# Fitting a nanobody to a hydrophobic patch with an acidic rim

The site considered here, on a bacterial DUF433 domain-containing protein, mixes two kinds of chemistry. Leucines, valines and tyrosines offer nonpolar surface that is favorable to bury, but they lie among glutamates, whose charges are costly to take out of water. A binder has to accommodate both.

The target sequence is: MPLPIQADLPPLCESQDGVVRIAGTRIPLERVVRAFCAGATPEQIAQDFDVLSLEVVYAVINYYLHHRQEVDAYLATADEEAAERKAISQERFDPTGVRARLLAKRDGA

The starting nanobody is: QLQLVESGGGLVQAGGSMRLSCAASRNINAFRSGWHRQAPGKQRELVAKIILFLEEYADSVKGRFTISRDNTKNTVYLQMNSLKVEDTAVYYCAARRRGSGKTYWGQGTQVTVSS

The predicted pose of the binder on its target:
Amino acid sequence: MPLPIQADLPPLCESQDGVVRIAGTRIPLERVVRAFCAGATPEQIAQDFDVLSLEVVYAVINYYLHHRQEVDAYLATADEEAAERKAISQERFDPTGVRARLLAKRDGA
Amino acid sequence: QLQLVESGGGLVQAGGSMRLSCAASRNINAFRSGWHRQAPGKQRELVAKIILFLEEYADSVKGRFTISRDNTKNTVYLQMNSLKVEDTAVYYCAARRRGSGKTYWGQGTQVTVSS
């Protein structure tokens, strides 16, 4: 008889303000993901957030690793989005790229 | 800026099914997305919302409607089954970034359920 396989839901919930948190805690998903991306191990994260069990930390990180684009988009701040829009707008002020091509030509020659 | 364009509305018989689509001009994953509806003479009400894998439904539609997203198409869907006359309304796609007070709205699509 084969082992039954069921997908466990990540231990996450949404609060009223649209912030996704670790279920049963006040800890935002952001805190765990940013710590992991900064190089913390799951063990260090569980030690730093004593309300989080190691099992929960691994479950959250597993969800993140399988859904990076979705979670990264969710976590992008208004400031990060504004900075991206400003960079795109400044790129449009040189619609032909003439200055960049001239500088590259001078350096390459 | 986020532009939302609804499609899929129209006339359907009671007991029937219909799927609404909401195409977004930017990555919809950055937003809590949802559907609202407004029947004549009534206030606009939440029908369903989705953020990441988390879904929420109005009590009046639970078990009949399903919200979903297609990340490759930047589209949010509302699958409406077992439609009732009282589901007749203009349906609006909505999206809101976390921590933002600004909600982006589509122009709405009419759904009419005939008996």

All structures and binding outcomes described here are computed, and none is measured in an assay. Numbering runs sequentially along each chain and follows no antibody scheme. Each step mutates the baseline, the best design so far, and is compared with it.

In the starting model, binder residues 51 to 54 in CDR2 lie against the nonpolar patch, while arginines in CDR1 and CDR3 pair with target glutamates.

## Step 1: R26→W

Binder R26, in CDR1, sits near the like charge of target R85. With tryptophan in its place, the design is predicted to bind about as well, and the baseline stays. W26 finds no lasting partner, and contacts elsewhere are both gained and lost, so the repulsion was probably a minor burden.

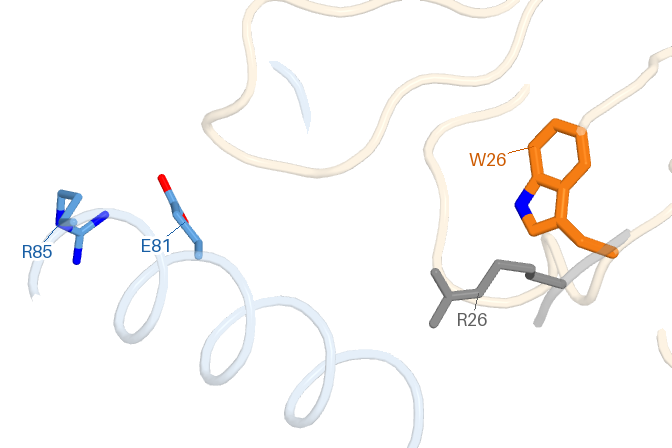
Close-up of R26→W, with the old side chain in gray, the new one in orange and target E81 and R85 in blue. Dashes in these pictures mark polar contacts in a single prediction; some don't hold up in repeat predictions, and the text doesn't count them.

## Step 2: I51→F

Phenylalanine replaces binder I51, a CDR2 residue resting against target E14, V20 and Y74. The variant is predicted to bind far worse and is dropped. It cannot be placed reliably on the target, so its contacts are unknown, but a rigid ring may be too bulky for this space.

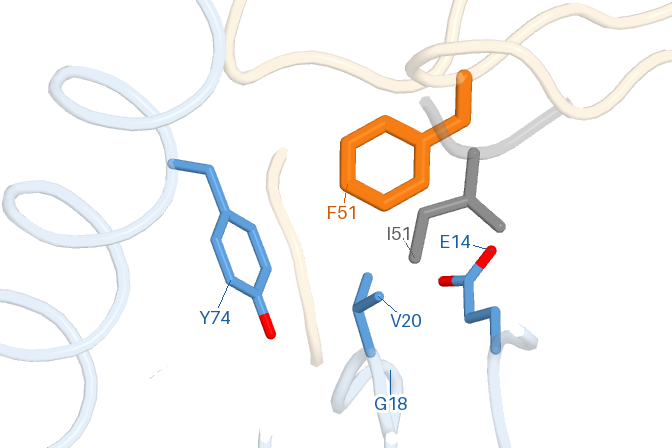
I51→F is shown with target E14, G18, V20 and Y74.

## Step 3: R32→E and F53→R

One mutation reverses the charge of binder R32, the CDR1 salt-bridge partner of target E14. The other puts arginine at F53, whose ring lies against target L9, P10, L12 and Y63. Predicted binding is far worse, and no dependable complex emerges. Repulsion from E14 and a charge on nonpolar surface are both plausible causes that this step cannot separate.

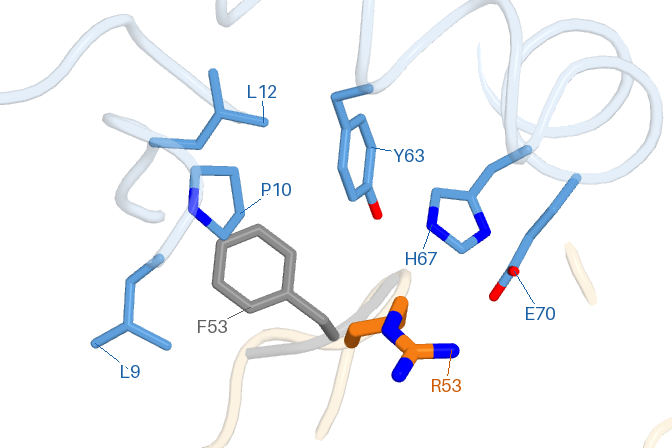
F53→R is shown with target L9, P10, L12, Y63, H67 and E70.

## Step 4: I51→N

Asparagine offers a polar side chain of similar size where binder I51 meets target E14, V20 and Y74. This design is predicted to bind much worse, with no trustworthy placement. An amide buried against valine and tyrosine would probably give up hydrogen bonds to water without replacing them.

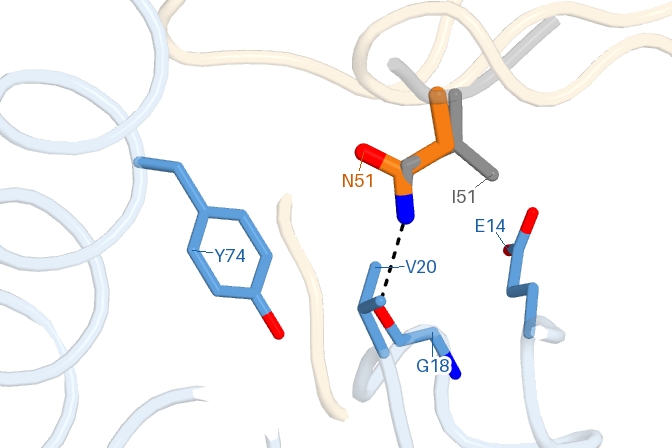
I51→N appears beside target E14, G18, V20 and Y74.

## Step 5: I51→K

Lysine at binder position 51 brings a positive charge toward target E14, and also toward the isoleucine's other neighbors, V20 and Y74. The prediction is far worse binding, and the arrangement of the complex is uncertain. Any attraction to the glutamate seems too small to pay for burying the charge.

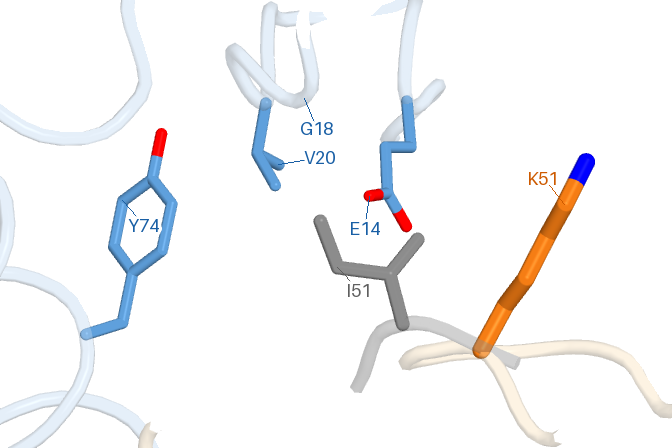
I51→K is drawn with target E14, G18, V20 and Y74.

## Step 6: F53→V and R97→D

Valine replaces the binder ring that covers target L9, P10, L12 and Y63. Aspartate replaces R97 in CDR3, which hydrogen-bonds to the backbone of target A76 and pairs with E81. Together they are predicted to bind far worse, leaving no reliable structure. Lost nonpolar contact, repulsion from E81 or both could be responsible.

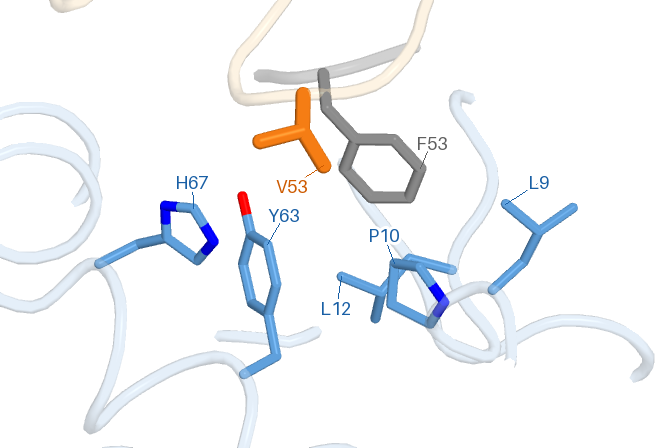
F53→V is shown with target L9, P10, L12, Y63 and H67.

## Step 7: L52→V

Binder L52, in CDR2, nestles among target V20, E70, V71 and Y74. Shortened to valine, it gives a design predicted to bind far worse, so the starting nanobody remains the baseline. No convincing binding geometry is found. Since valine is also nonpolar, leucine's reach and shape probably matter.

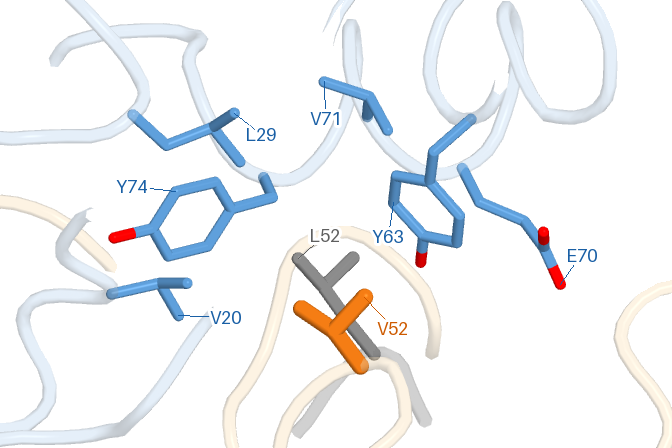
L52→V, with the variant laid onto the earlier design's pose, is shown with target V20, L29, Y63, E70, V71 and Y74.

## Step 8: A30→G

Glycine removes the methyl group of binder A30, a CDR1 residue that only grazes target A73 and Y74. The variant is predicted to bind better and becomes the baseline. G30 itself still makes little contact, but binder R26 now pairs with target E80, F31 meets target T77, and N29 shifts from target E70 to A73. Glycine's backbone freedom may let the loop settle differently along the helix.

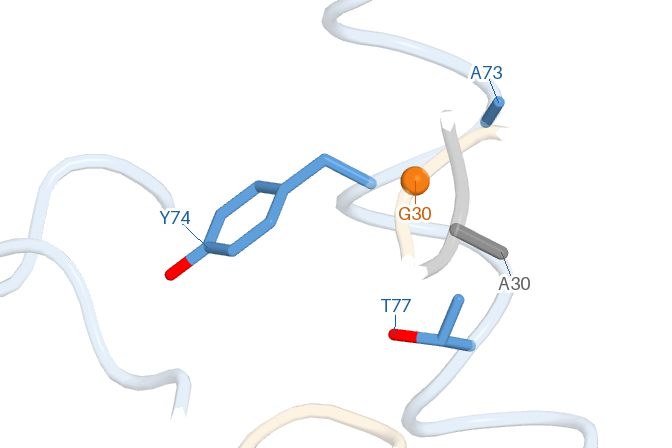
A30→G appears beside target A73, Y74 and T77.

## Step 9: I51→L

Binder I51, now touching target G18 as well as E14, V20 and Y74, becomes its isomer leucine. Predicted binding worsens, and isoleucine stays. L51 keeps these partners except G18, while binder L54 trades target L12 for E14. Moving the side-chain branch appears to disturb the local fit, though less than a ring or polar group does.

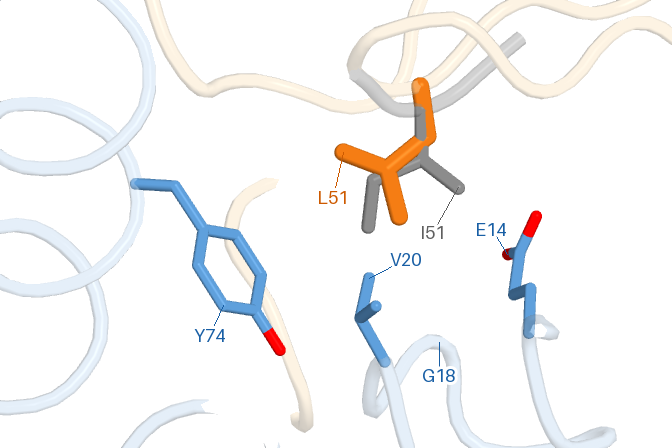
I51→L is shown with target E14, G18, V20 and Y74.

## Step 10: F53→L and R97→H

Leucine replaces binder F53 at target L9, P10, L12 and Y63. Histidine replaces binder R97, which now lies along target T77 and forms salt bridges with E80, E81 and E84. The pair is predicted to bind far worse and is discarded. L53 leaves the nonpolar cluster for target H67, with a backbone hydrogen bond to Y63. H97 hydrogen-bonds to E80 but makes no salt bridge. Either loss could contribute.

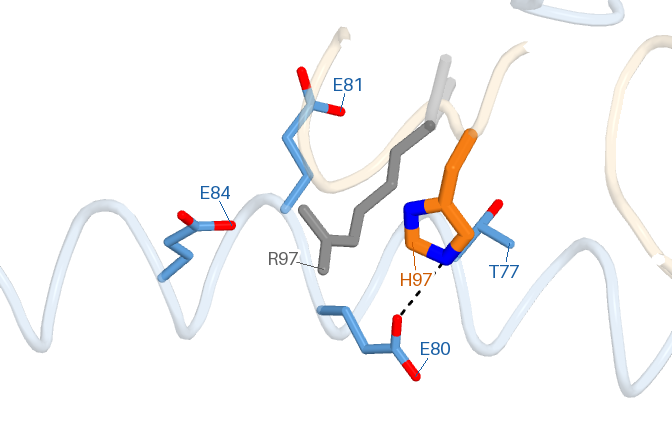
R97→H is drawn with target T77, E80, E81 and E84.

## Step 11: R32→S

Binder R32 leans on target E14 and pairs with its charge. With serine there, the design is predicted to bind worse, and the baseline stands. S32 hydrogen-bonds to E14, while target E81 switches its salt bridge from binder R97 to R98, and binder F53 loses target Y63. In this setting, the neutral bond apparently does not offset the losses.

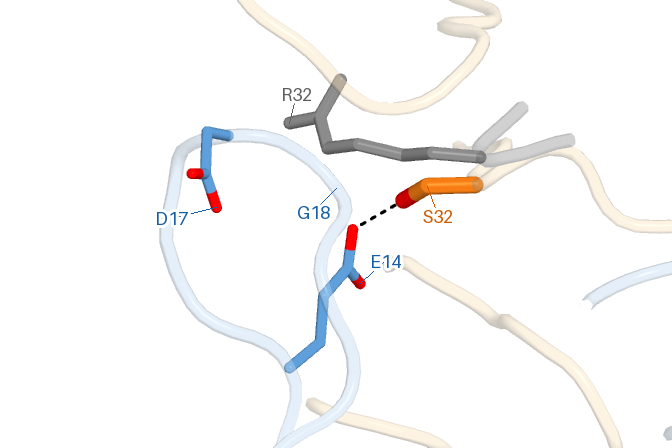
R32→S is shown with target E14, D17 and G18.

## Step 12: R98→L

Leucine replaces binder R98, a CDR3 residue that pairs with target E30 and hydrogen-bonds to the backbone of Y74 and L75, close to the positive target R34. Binding is predicted to be worse, so arginine is retained. L98 contacts target V19, Y74 and A78 and makes a backbone hydrogen bond to T77. Arginine's polar contacts seem worth more than this packing and the relief from repulsion.

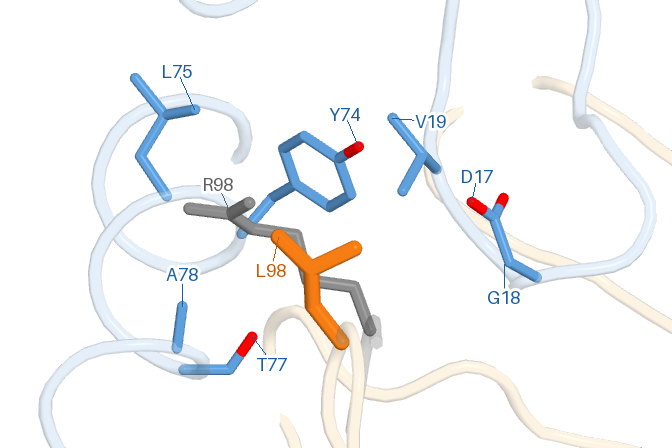
R98→L appears among target V19, Y74, L75, T77 and A78.

## Step 13: F31→Y and I51→L

Binder F31, the CDR1 ring against target T77, gains a hydroxyl, and binder I51, against target E14, G18, V20 and Y74, becomes leucine. The combination is predicted to bind better, and both mutations are carried forward. Each position keeps its partners. Elsewhere, binder R98 gains target V19 and a hydrogen bond to Y74, while the salt bridges of binder R26 and K49 disappear. Because I51→L alone was unfavorable on the same baseline, tyrosine appears to make the difference, although its own contacts do not show why and it is untested with I51.

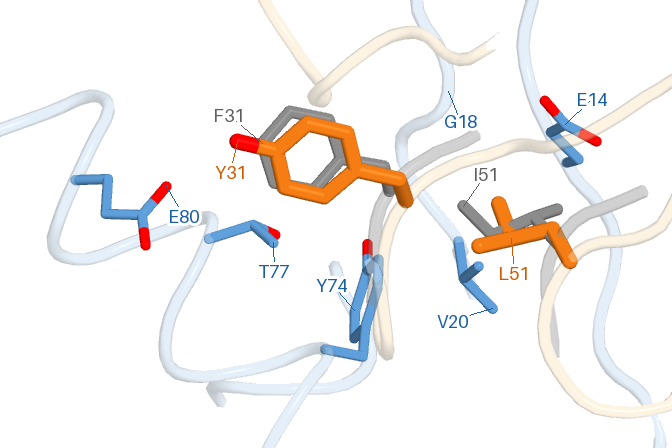
I51→L and F31→Y are shown with target E14, G18, V20, Y74, T77 and E80.

## Step 14: R32→S

Serine again replaces binder R32, which on this baseline still pairs with target E14 but no longer rests against it. This time the design is predicted to bind better and becomes the baseline. S32 hydrogen-bonds to E14, and binder L54 gains target L12. The mutations at 31 and 51 may have left arginine less well seated, so that a compact hydrogen-bond donor suits the space. The effect of a mutation can thus reverse when its neighbors change.

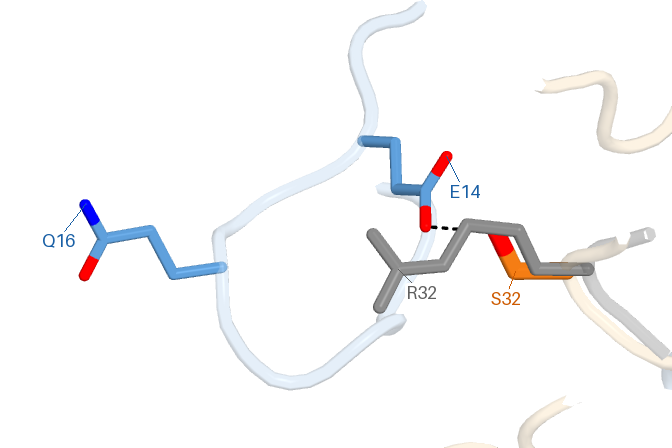
R32→S is drawn with target E14 and Q16.

## Step 15: F53→H and R98→I

Histidine replaces binder F53 at target L9, P10, L12 and Y63. Isoleucine replaces binder R98, which now spans target G18, V19, Y74, T77 and A78 and pairs with E30 and E81. The variant is predicted to bind far worse and is set aside. H53 turns toward target H67 and hydrogen-bonds to Y63 and E70, while I98 keeps only G18, Y74 and A78. Lost packing and lost salt bridges may both play a part.

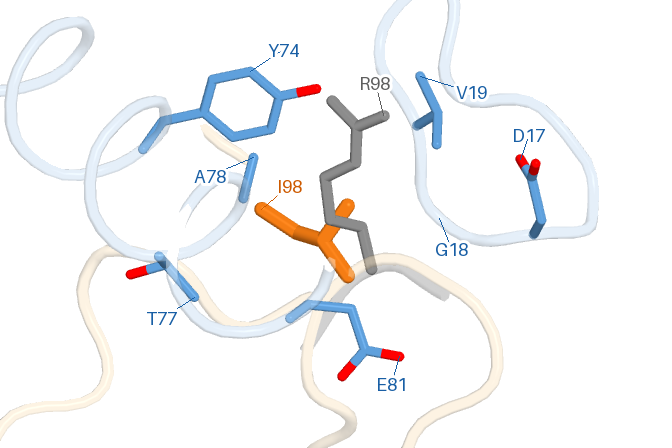
R98→I is shown with target G18, V19, Y74, T77, A78 and E81.

## Step 16: F53→H and R98→P

The same histidine replaces the binder ring at the target's L9, P10, L12 and Y63, while proline replaces R98, the partner of target E30 and E81. Predicted binding is essentially unchanged, and the baseline stays. H53 contacts target Y63 and H67, and P98 lies against Y74, T77 and A78. Only position 98 differs from the previous step, so proline suits this setting much better than isoleucine, perhaps by stiffening CDR3. The contacts alone do not explain the gap.

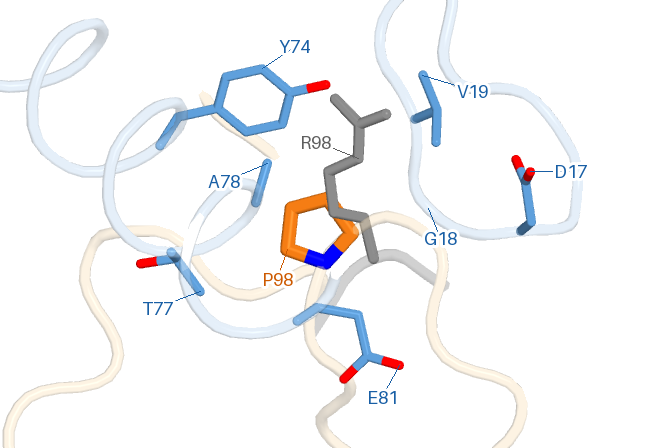
R98→P appears among target G18, V19, Y74, T77, A78 and E81.

## Step 17: N29→D and R97→Y

Binder N29, which brushes target A73 from CDR1, becomes aspartate. Binder R97, lying along target T77, E80 and E81 and paired with E84, becomes tyrosine. The design is predicted to bind far worse and is not kept. D29 sits loosely by target Q69, E70 and A73, and Y97 retains only E81. Both mutations make the binder more negative opposite an acidic helix, a likely penalty that cannot be assigned to either alone.

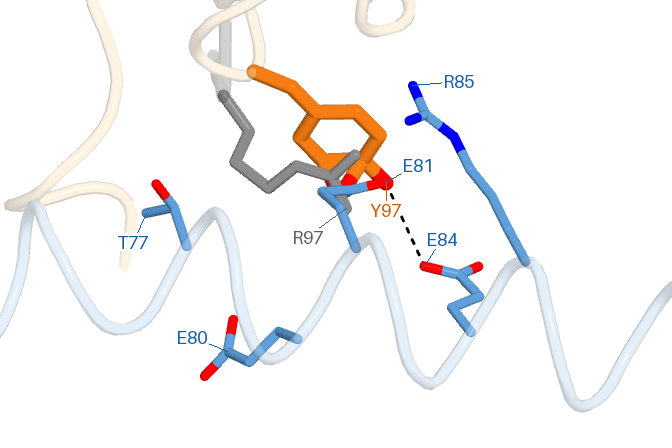
R97→Y is shown with target T77, E80, E81, E84 and R85.

## Step 18: L51→K

Lysine replaces binder L51 against target E14, V20 and Y74. Far worse binding is predicted, with no reliable placement, and leucine stays. As in step 5, the likely cost is a charge buried against nonpolar surface.

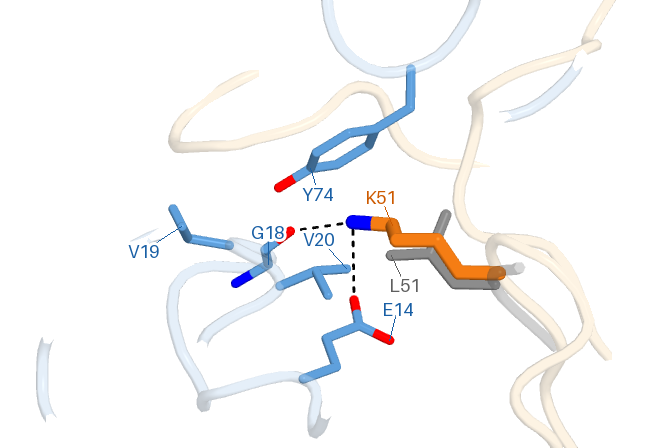
L51→K is drawn with target E14, G18, V19, V20 and Y74.

## Step 19: F53→L

Leucine replaces binder F53 at target L9, P10, L12 and Y63, with no accompanying mutation. The variant is predicted to bind worse and is dropped. L53 touches only target H67, and the links from binder R69 to target E70 and from binder G99 to target D17 are lost. The broad phenyl ring probably fills this part of the site in a way that leucine cannot.

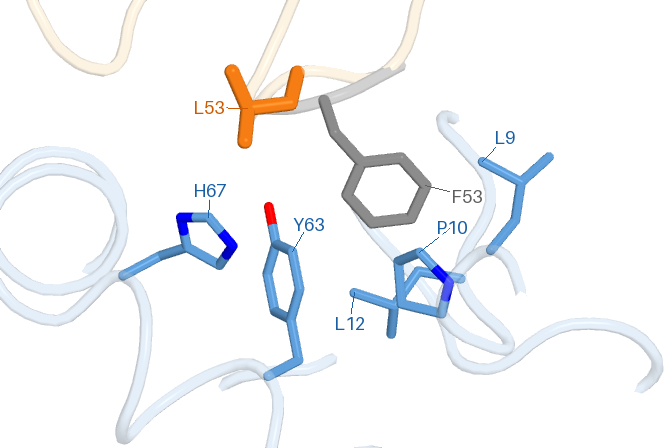
F53→L is shown with target L9, P10, L12, Y63 and H67.

## The design with A30→G, F31→Y, R32→S and I51→L

The best design is the baseline from step 14. Its interface is modelled with confidence, and it is predicted to bind far better than the starting nanobody.

Its sequence is: QLQLVESGGGLVQAGGSMRLSCAASRNINGYSSGWHRQAPGKQRELVAKILLFLEEYADSVKGRFTISRDNTKNTVYLQMNSLKVEDTAVYYCAARRRGSGKTYWGQGTQVTVSS

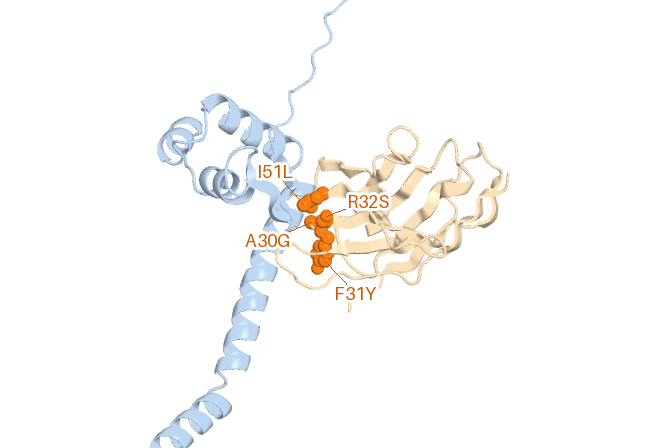
The whole final complex is shown with the target in pale blue, the binder in pale orange and the side chains that differ from the start as orange spheres.

## What the predictions favor

The predictions favor a nonpolar core in the binder's CDR2. Position 51 suits isoleucine or leucine, depending on its neighbors, against target V20 and Y74. Position 52 prefers leucine to valine, and phenylalanine is the only residue tried at 53 that is seen to cover target L9, P10 and L12. Binder L54 covers the target strand from L12 to E14 but is never varied.

Around this core, the favored CDR1 has glycine at 30, tyrosine at 31 against target T77 and, once Y31 and L51 are present, serine at 32 bonded to target E14. In CDR3, arginines at 97 and 98 meet target E84, E30 and E81. The support for R97 comes only from paired mutations, and R98 is not indispensable, since proline there with histidine at 53 leaves predicted binding level.

The changes to avoid, on these predictions, are aromatic, polar or charged side chains at binder position 51, smaller aliphatic ones at 52 and 53, and probably added negative charge facing the target's glutamates.